Researcher: The target is an Mth938-like domain-containing protein: MIDSYTFGRIVIDGETYTNDVIIFPNRVKDNWWRKEGHILNPEDLKEVSEESPEVLIVGKGANGRLTVPPETRDYIESQGVDLIVEKSDKATETYNEIKDKKKVVAAFHLTC

The starting antibody Fv is: VH: QVQLQESGPGLVKPSETLSLTCTVSGFKVKFYNLHWVRQAPGKGLEWLGVIKPFGRTDYNTPFTSRLTISVDTSKNQFSLKLSSVTAADTAVYYCARAYGNGFDHWGQGTLVTVSS VL: EIVLTQSPDFQSVTPKEKVTITCRASQSVGNRLHWYQQKPDQSPKLLIKHASQSASGIPSRFSGSGSGTDFTLTINSLEAEDAATYYCQQNLNNILTFGQGTKLEIK

Backbone model:
Amino acid sequence: MIDSYTFGRIVIDGETYTNDVIIFPNRVKDNWWRKEGHILNPEDLKEVSEESPEVLIVGKGANGRLTVPPETRDYIESQGVDLIVEKSDKATETYNEIKDKKKVVAAFHLTC
Amino acid sequence: QVQLQESGPGLVKPSETLSLTCTVSGFKVKFYNLHWVRQAPGKGLEWLGVIKPFGRTDYNTPFTSRLTISVDTSKNQFSLKLSSVTAADTAVYYCARAYGNGFDHWGQGTLVTVSS
Amino acid sequence: EIVLTQSPDFQSVTPKEKVTITCRASQSVGNRLHWYQQKPDQSPKLLIKHASQSASGIPSRFSGSGSGTDFTLTINSLEAEDAATYYCQQNLNNILTFGQGTKLEIK
């Protein structure tokens, strides 16, 4: 459950995170680092692919500055994963709506 | 213009290793699930296995001891090796790309005959 | 192993007729069932993905339906070029399987 999100801050199950995160079904990866800060590459999502979720939610940041190139969309969708890409405030709402209905992984950019 | 093309010897002797290469254009092999499927003459389709991004493989149960699927990202190719072949391995071999779990692009197929 | 059983194995059909091919799975596969067309001496071609979604460039006369264990491929107003063998294929888990095939011939 995501309890709250504001610019640069997300609270998940009562724990506060101030760096980008990936939410897995049974854990949170803190300090999610990307090779290119505002470009999501397939290499940034290796652990997501290993989890084999039904849905990947990508929070693009508060202002939508994280871009998801066609190659990355193809990489995820070619695995049979439904990809949802939204600004991070909307992405928290979507996550809370579907996390109990499907196997979901959510990757969040917290700032711009 | 996604394209896949199988290549390799059309004749292999019993007990030897069948080796095929799939050359790909229009996408990077590194980021897709890539499959091998075969079809014995007059028979149906048989799934052999898959290589997934970052090198993970799954093989159909009868082939787990004989089959190797590998990728060469620098040449944009992936390969099949099937060891200890018999006449039962005579088939047309296809490479295919998966997208959304369906195989949306196939190679043209190559016949491999196992014979003395 | 998930076994896919197609019916019929063979059907001789007249152009303009509606044709129905079925695929039954030995256990539920949800919507992870796909249909392929294979013409003589050609590689297979994806027709329907996820039980009911048409693949790119497929004529509208082809449709798929079903979920779970029972699936149907329908060809509305058959054309002569549709003479082929049709396969269903599931990919619910890490071991994929094909049905045995249904061959359609034109009368």
């Amino acid at each position: 459950m995501i309890d709250s999100y504001t610019f640069g801050r997300i609270v998940i199950d009562g724990e506060t995170y101030t760096n980008d995160v990936i939410i897995f079904p049974n854990r949170v990866k803190d300090n999610w680092w990307r090779k290119e800060g505002h470009i999501l590459n397939p290499e940034d999502l290796k652990e997501v692919s290993e989890e084999s979720p039904e849905v990947l939610i990508v929070g693009k940041g508060a202002n939508g500055r994280l871009t998801v190139p066609p190659e990355t969309r193809d990489y995820i969708e070619s695995q049979g994963v439904d990809l949802i890409v939204e600004k991070s405030d909307k992405a928290t709402e979507t996550y809370n709506e579907i996390k109990d209905k499907k196997k979901v992984v959510a990757a969040f950019h917290l700032t711009c | 213009q996604v394209q896949l093309q199988e290549s390799g010897p059309g004749l292999v002797k019993p007990s030897e290793t069948l080796s095929l290469t799939c050359t790909v254009s229009g996408f990077k092999v590194k980021f897709y699930n890539l499959h091998w499927v075969r079809q014995a003459p007059g028979k149906g389709l048989e799934w052999l296995g898959v290589i997934k991004p970052f090198g993970r493989t799954d093989y159909n149960t009868p082939f787990t001891s004989r089959l190797t699927i590998s990728v060469d990202t620098s040449k944009n190719q992936f390969s099949l090796k099937l060891s200890s072949v018999t006449a039962a391995d005579t088939a047309v071999y296809y490479c295919a790309r998966a997208y959304g779990n369906g195989f949306d692009h196939w190679g043209q197929g190559t016949l491999v005959t196992v014979s003395s | 192993e998930i076994v896919l059983t197609q019916s019929p194995d063979f059907q001789s059909v007249t152009p303009k007729e509606k044709v129905t091919i079925t695929c039954r799975a030995s256990q539920s596969v949800g919507n992870r069932l796909h249909w392929y067309q294979q013409k003589p001496d050609q590689s297979p071609k994806l027709l329907i993905k996820h039980a009911s979604q048409s693949a790119s460039g497929i004529p509208s006369r082809f449709s798929g339906s079903g979920s779970g264990t029972d699936f149907t491929l329908t060809i509305n107003s058959l054309e002569a070029e549709d003479a082929a063998t049709y396969y269903c294929q599931q990919n619910l888990n890490n071991i994929l399987t094909f049905g045995q095939g249904t061959k359609l011939e034109i009368k």

Where do they meet?

Modeller: On a largely helical, acidic surface. Heavy-chain loops cover target P42 and Y75 and reach polar target residues including E43, E71, D74 and S78. Numbering is sequential along each chain. All structures and binding effects here are computed predictions, not measurements. Each candidate is compared with the template, the best design so far.

Researcher: In CDR-H1, heavy-chain F31 rests against target P42, E71 and Y75, while heavy-chain Y32 hydrogen-bonds to target D74 and touches S78. What do F31I and Y32E do together?

Modeller: The calculation strongly disfavors them and yields no reliable pose. Losing both rings and placing a negative charge near target D74 could each hurt, but their effects cannot be separated.

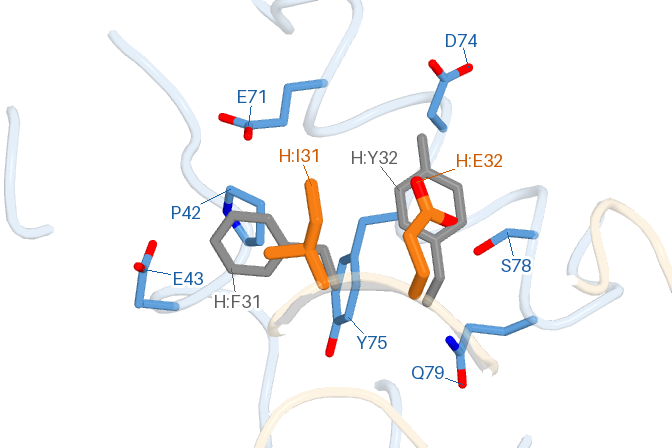
Heavy-chain F31I and Y32E are overlaid on the template's pose, with old side chains gray, new ones orange, and target residues including P42, D74 and Y75 blue. Only one of the repeated predictions is pictured each time, with dashes for its possible hydrogen bonds; the description keeps to bonds found in a majority of the models.

Researcher: Heavy-chain K30, in the same loop, forms a salt bridge with target E43. What about K30N?

Modeller: It is disfavored, and its placement is uncertain. Asparagine cannot form the salt bridge, though that need not be the cause; a short polar side chain may simply suit this position poorly.

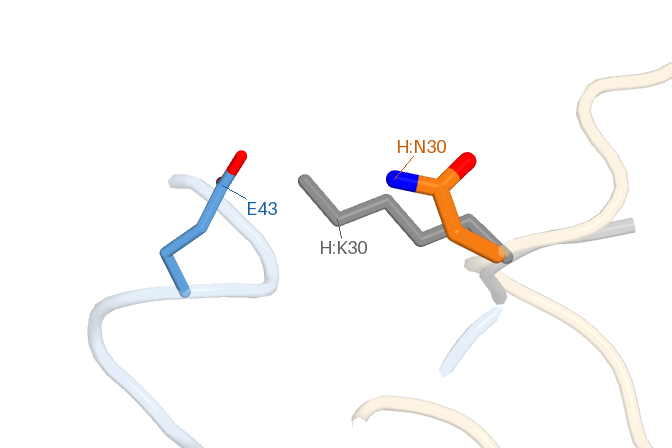
Heavy-chain K30N is shown beside target E43.

Researcher: Back at heavy-chain F31, against target P42, E71 and Y75, how does F31Y fare?

Modeller: The calculation favors it, so it becomes the template. Tyrosine keeps those contacts and adds packing and a hydrogen bond with target E43. Its hydroxyl probably suits the acidic rim of this patch, outweighing a lost backbone hydrogen bond between heavy-chain G100 and target E77.

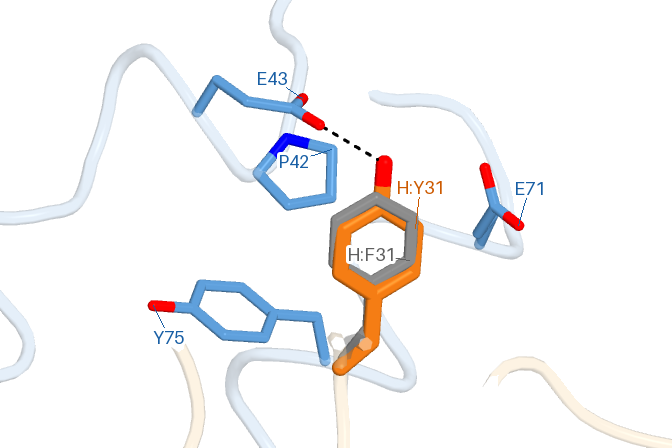
Heavy-chain F31Y is shown with target P42, E43, E71 and Y75.

Researcher: Heavy-chain G100, in CDR-H3, still makes a backbone-to-backbone hydrogen bond with target S78. What happens with G100I?

Modeller: This candidate is strongly disfavored, with no dependable pose. Isoleucine branches right beside the backbone, which may crowd the loop's close approach to the target.

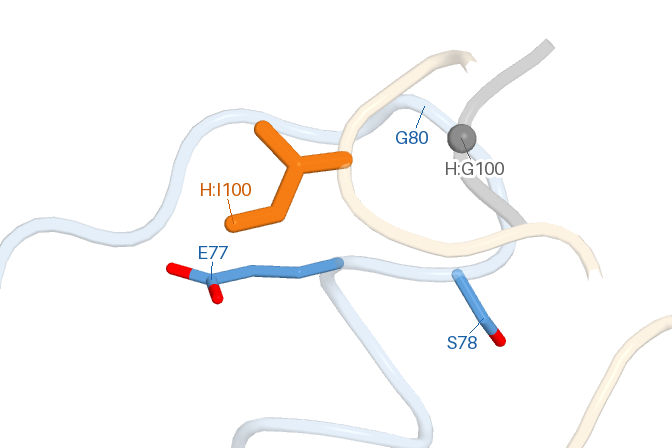
Heavy-chain G100I is shown with target E77, S78 and G80.

Researcher: And heavy-chain G100N, replacing that same glycine bonded to target S78?

Modeller: That is favored and carried forward. The backbone bond survives, and asparagine adds contact with target G80. It tolerates many backbone shapes open to glycine, so it may fill space without distorting the loop.

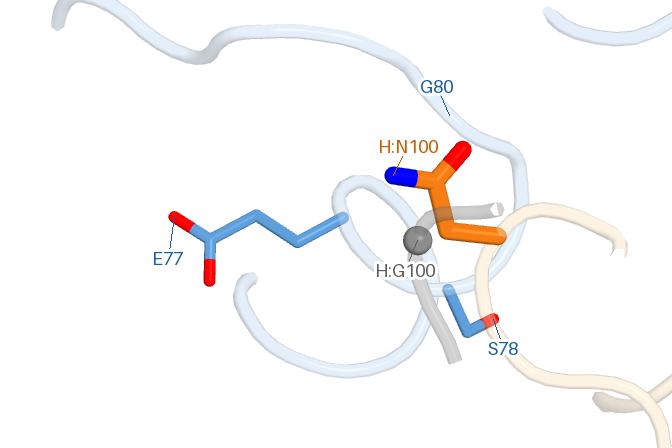
Heavy-chain G100N is shown with target E77, S78 and G80.

Researcher: Heavy-chain N33 in CDR-H1 now only grazes target Q79, and light-chain I95 in CDR-L3 has no persistent target contact. What about pairing N33I with I95R?

Modeller: The calculation favors the pair, and both enter the template. Heavy-chain I33 still just brushes target Q79, and light-chain R95 finds no regular partner, although heavy-chain F54 picks up packing against target Y75. The effect may be indirect, and neither substitution can be credited alone.

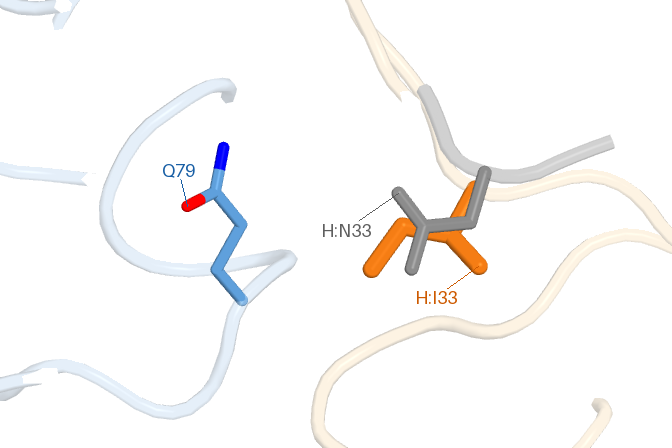
Heavy-chain N33I is shown beside target Q79.

Researcher: Heavy-chain K30 still pairs with target E43. What does K30L do?

Modeller: It is favored and joins the template. Leucine gives up the salt bridge and makes no lasting target contact, while heavy-chain F54 gains packing against target P42. The charge is therefore dispensable in the model. Leucine may shape the loop better than lysine or asparagine does.

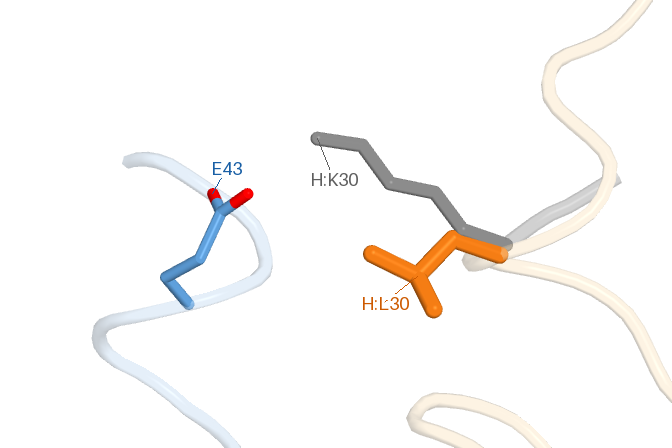
Heavy-chain K30L is shown beside target E43.

Researcher: In CDR-H2, heavy-chain R56 lies against target E50 and forms a salt bridge with it. How does R56Q compare?

Modeller: The calculation is about neutral, so the template keeps arginine. Glutamine has no consistent target contact. The bridge may contribute little, perhaps because water solvates the separated charges nearly as well.

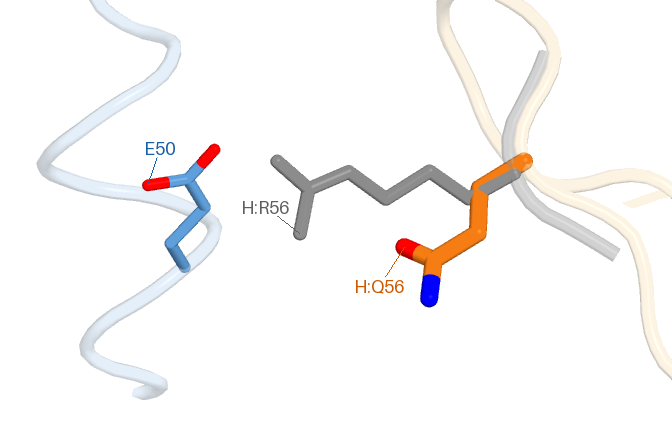
Heavy-chain R56Q is shown beside target E50.

Researcher: Heavy-chain Y31 touches target P42, E43, E71 and Y75, hydrogen-bonding to E43. Heavy-chain Y99, in CDR-H3, lies along target D74, E77 and S78, hydrogen-bonding to D74. What about Y31F with Y99L?

Modeller: Together they are strongly disfavored, and no trustworthy pose emerges. Y31F undoes a favored substitution, while Y99L removes a ring and its hydroxyl. Both plausibly contribute, but the share due to Y99L is unknown.

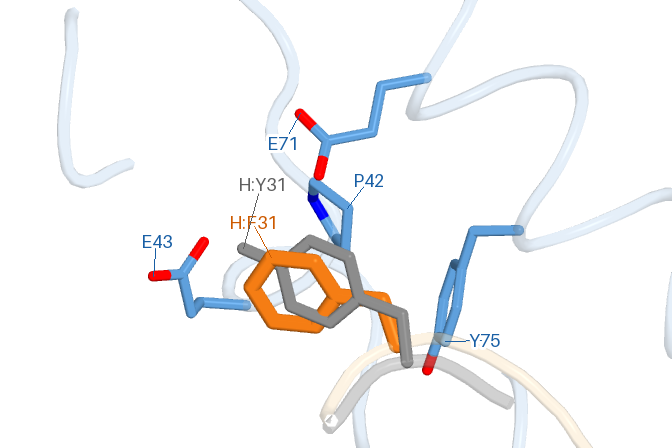
Heavy-chain Y31F is shown with target P42, E43, E71 and Y75.

Researcher: Heavy-chain F54, in CDR-H2, sits against target P42, E43, K46 and Y75. What comes of F54V?

Modeller: The calculation disfavors it heavily and cannot place the antibody with confidence. Valine is hydrophobic but probably too short to span the surface the ring covers.

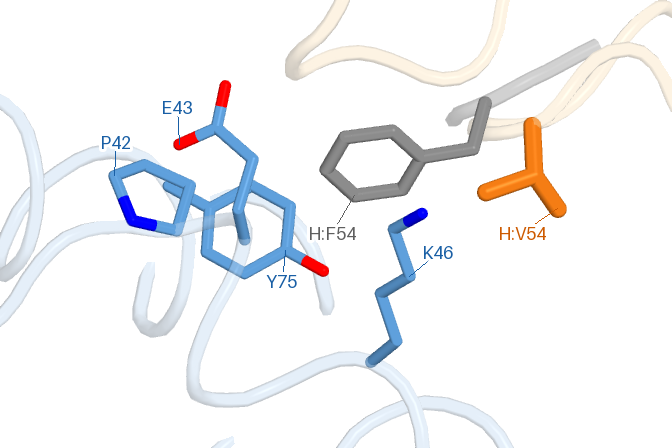
Heavy-chain F54V is overlaid on the template's pose with target P42, E43, K46 and Y75.

Researcher: What about heavy-chain F54E, at that same patch including target K46?

Modeller: It too is strongly disfavored, without a reliable pose. Any attraction to target K46 is probably outweighed by lost nonpolar packing and repulsion from target E43.

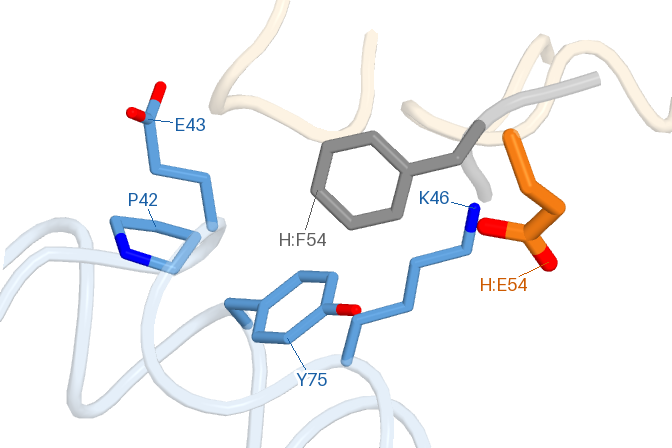
Heavy-chain F54E is shown with target P42, E43, K46 and Y75.

Researcher: Heavy-chain N100 bonds to the backbone of target S78 and touches G80. How does N100P do?

Modeller: The calculation disfavors it. Proline contacts target S78, Q79 and G80, but the backbone hydrogen bond disappears, as does heavy-chain Y99's packing against target E77. Proline's rigid ring and missing amide hydrogen may explain these losses.

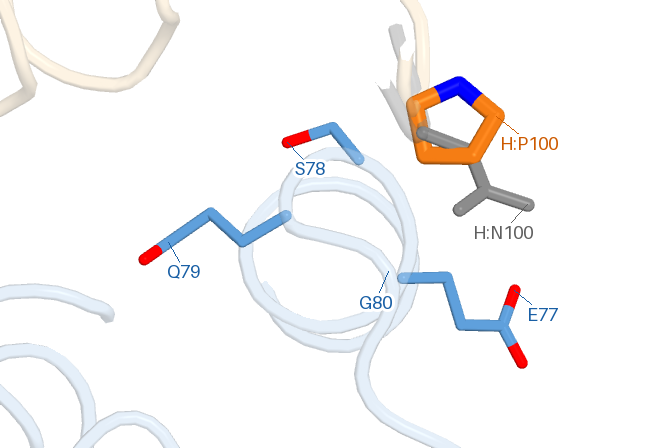
Heavy-chain N100P is shown with target E77, S78, Q79 and G80.

Researcher: Heavy-chain Y99 covers target D74, E77 and S78 and hydrogen-bonds to D74. What about Y99W?

Modeller: It is neither favored nor disfavored, so tyrosine stays. Tryptophan keeps the packing without the hydrogen bond. Heavy-chain Y32 also loses its hydrogen bond to target D74, and heavy-chain R56 its salt bridge to target E50. The larger ring may compensate.

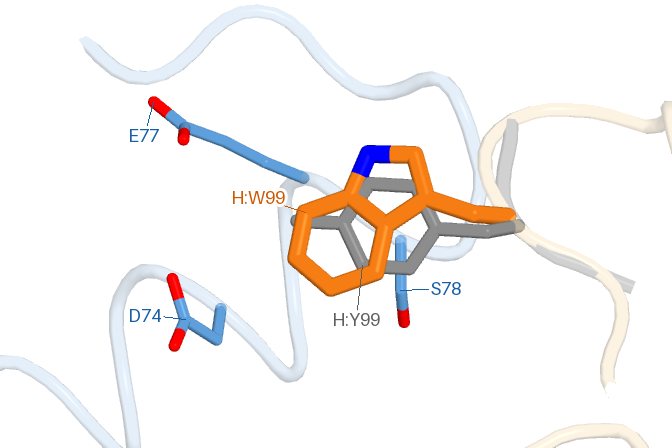
Heavy-chain Y99W is shown with target D74, E77 and S78.

Researcher: With heavy-chain F54 against target P42, E43, K46 and Y75, what does F54Y do?

Modeller: This candidate is disfavored. Tyrosine hydrogen-bonds to the backbone of target P42 and still touches K46 and Y75, but no longer packs against P42 or E43. Accommodating the hydroxyl probably shifts the ring, whereas at heavy-chain position 31 the same substitution preserves the packing.

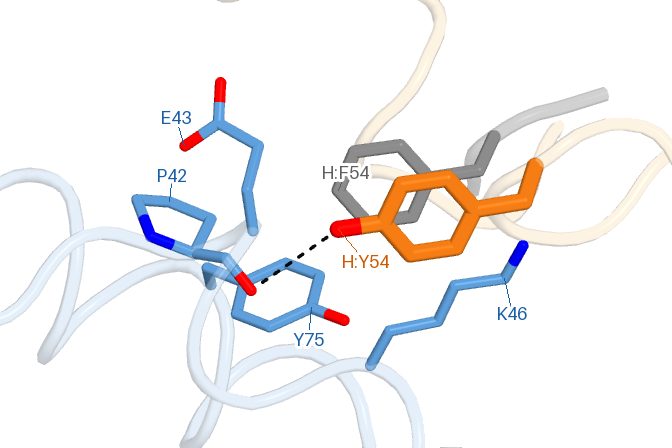
Heavy-chain F54Y is shown with target P42, E43, K46 and Y75.

Researcher: Heavy-chain K28 in CDR-H1 lies against target E71 in a salt bridge, and heavy-chain P53 in CDR-H2 touches target Y75. What about K28S with P53L?

Modeller: The calculation strongly disfavors the pair, leaving the pose uncertain. Serine removes a complementary charge, and leucine may crowd target Y75 or reshape the loop bearing heavy-chain F54. Either or both could be responsible.

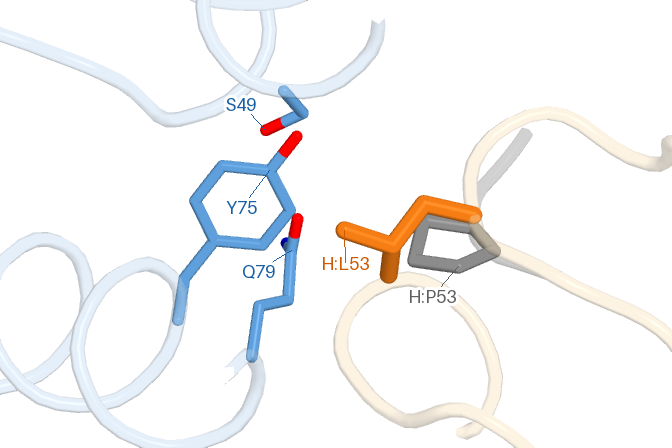
Heavy-chain P53L is overlaid on the template's pose with target S49, Y75 and Q79.

Researcher: Which design is best overall?

Modeller: The one carrying heavy-chain K30L, F31Y, N33I and G100N with light-chain I95R. It is strongly favored over the start and has a confidently predicted interface: VH: QVQLQESGPGLVKPSETLSLTCTVSGFKVLYYILHWVRQAPGKGLEWLGVIKPFGRTDYNTPFTSRLTISVDTSKNQFSLKLSSVTAADTAVYYCARAYNNGFDHWGQGTLVTVSS VL: EIVLTQSPDFQSVTPKEKVTITCRASQSVGNRLHWYQQKPDQSPKLLIKHASQSASGIPSRFSGSGSGTDFTLTINSLEAEDAATYYCQQNLNNRLTFGQGTKLEIK

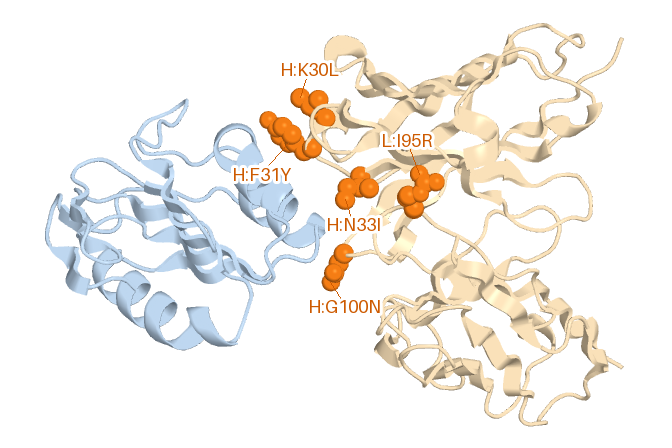
The final complex shows the target in pale blue and the binder in pale orange, with side chains that differ from the start as orange spheres.

Researcher: What does this target want from a binder?

Modeller: The predictions favor heavy-chain aromatic rings laid across its helices. Around target P42 and Y75, they prefer tyrosine at heavy-chain 31, where it can hydrogen-bond to target E43, and phenylalanine at heavy-chain 54. Heavy-chain Y32 and Y99 engage target D74 and S78, with tryptophan about as good at 99. At heavy-chain 100, they favor asparagine, which keeps the backbone bond to target S78 and reaches G80.

Heavy-chain K28 and P53 are sensible to retain, though, like Y32, they are changed only in paired substitutions. Heavy-chain I33 and light-chain R95 are favored together. Not every salt bridge matters: leucine is preferred to lysine at heavy-chain 30, and glutamine roughly matches arginine at 56.

On the heavy chain, the predictions argue against valine, glutamate or tyrosine at 54, isoleucine or proline at 100, asparagine at 30, and combinations that strip rings from 31, 32 or 99.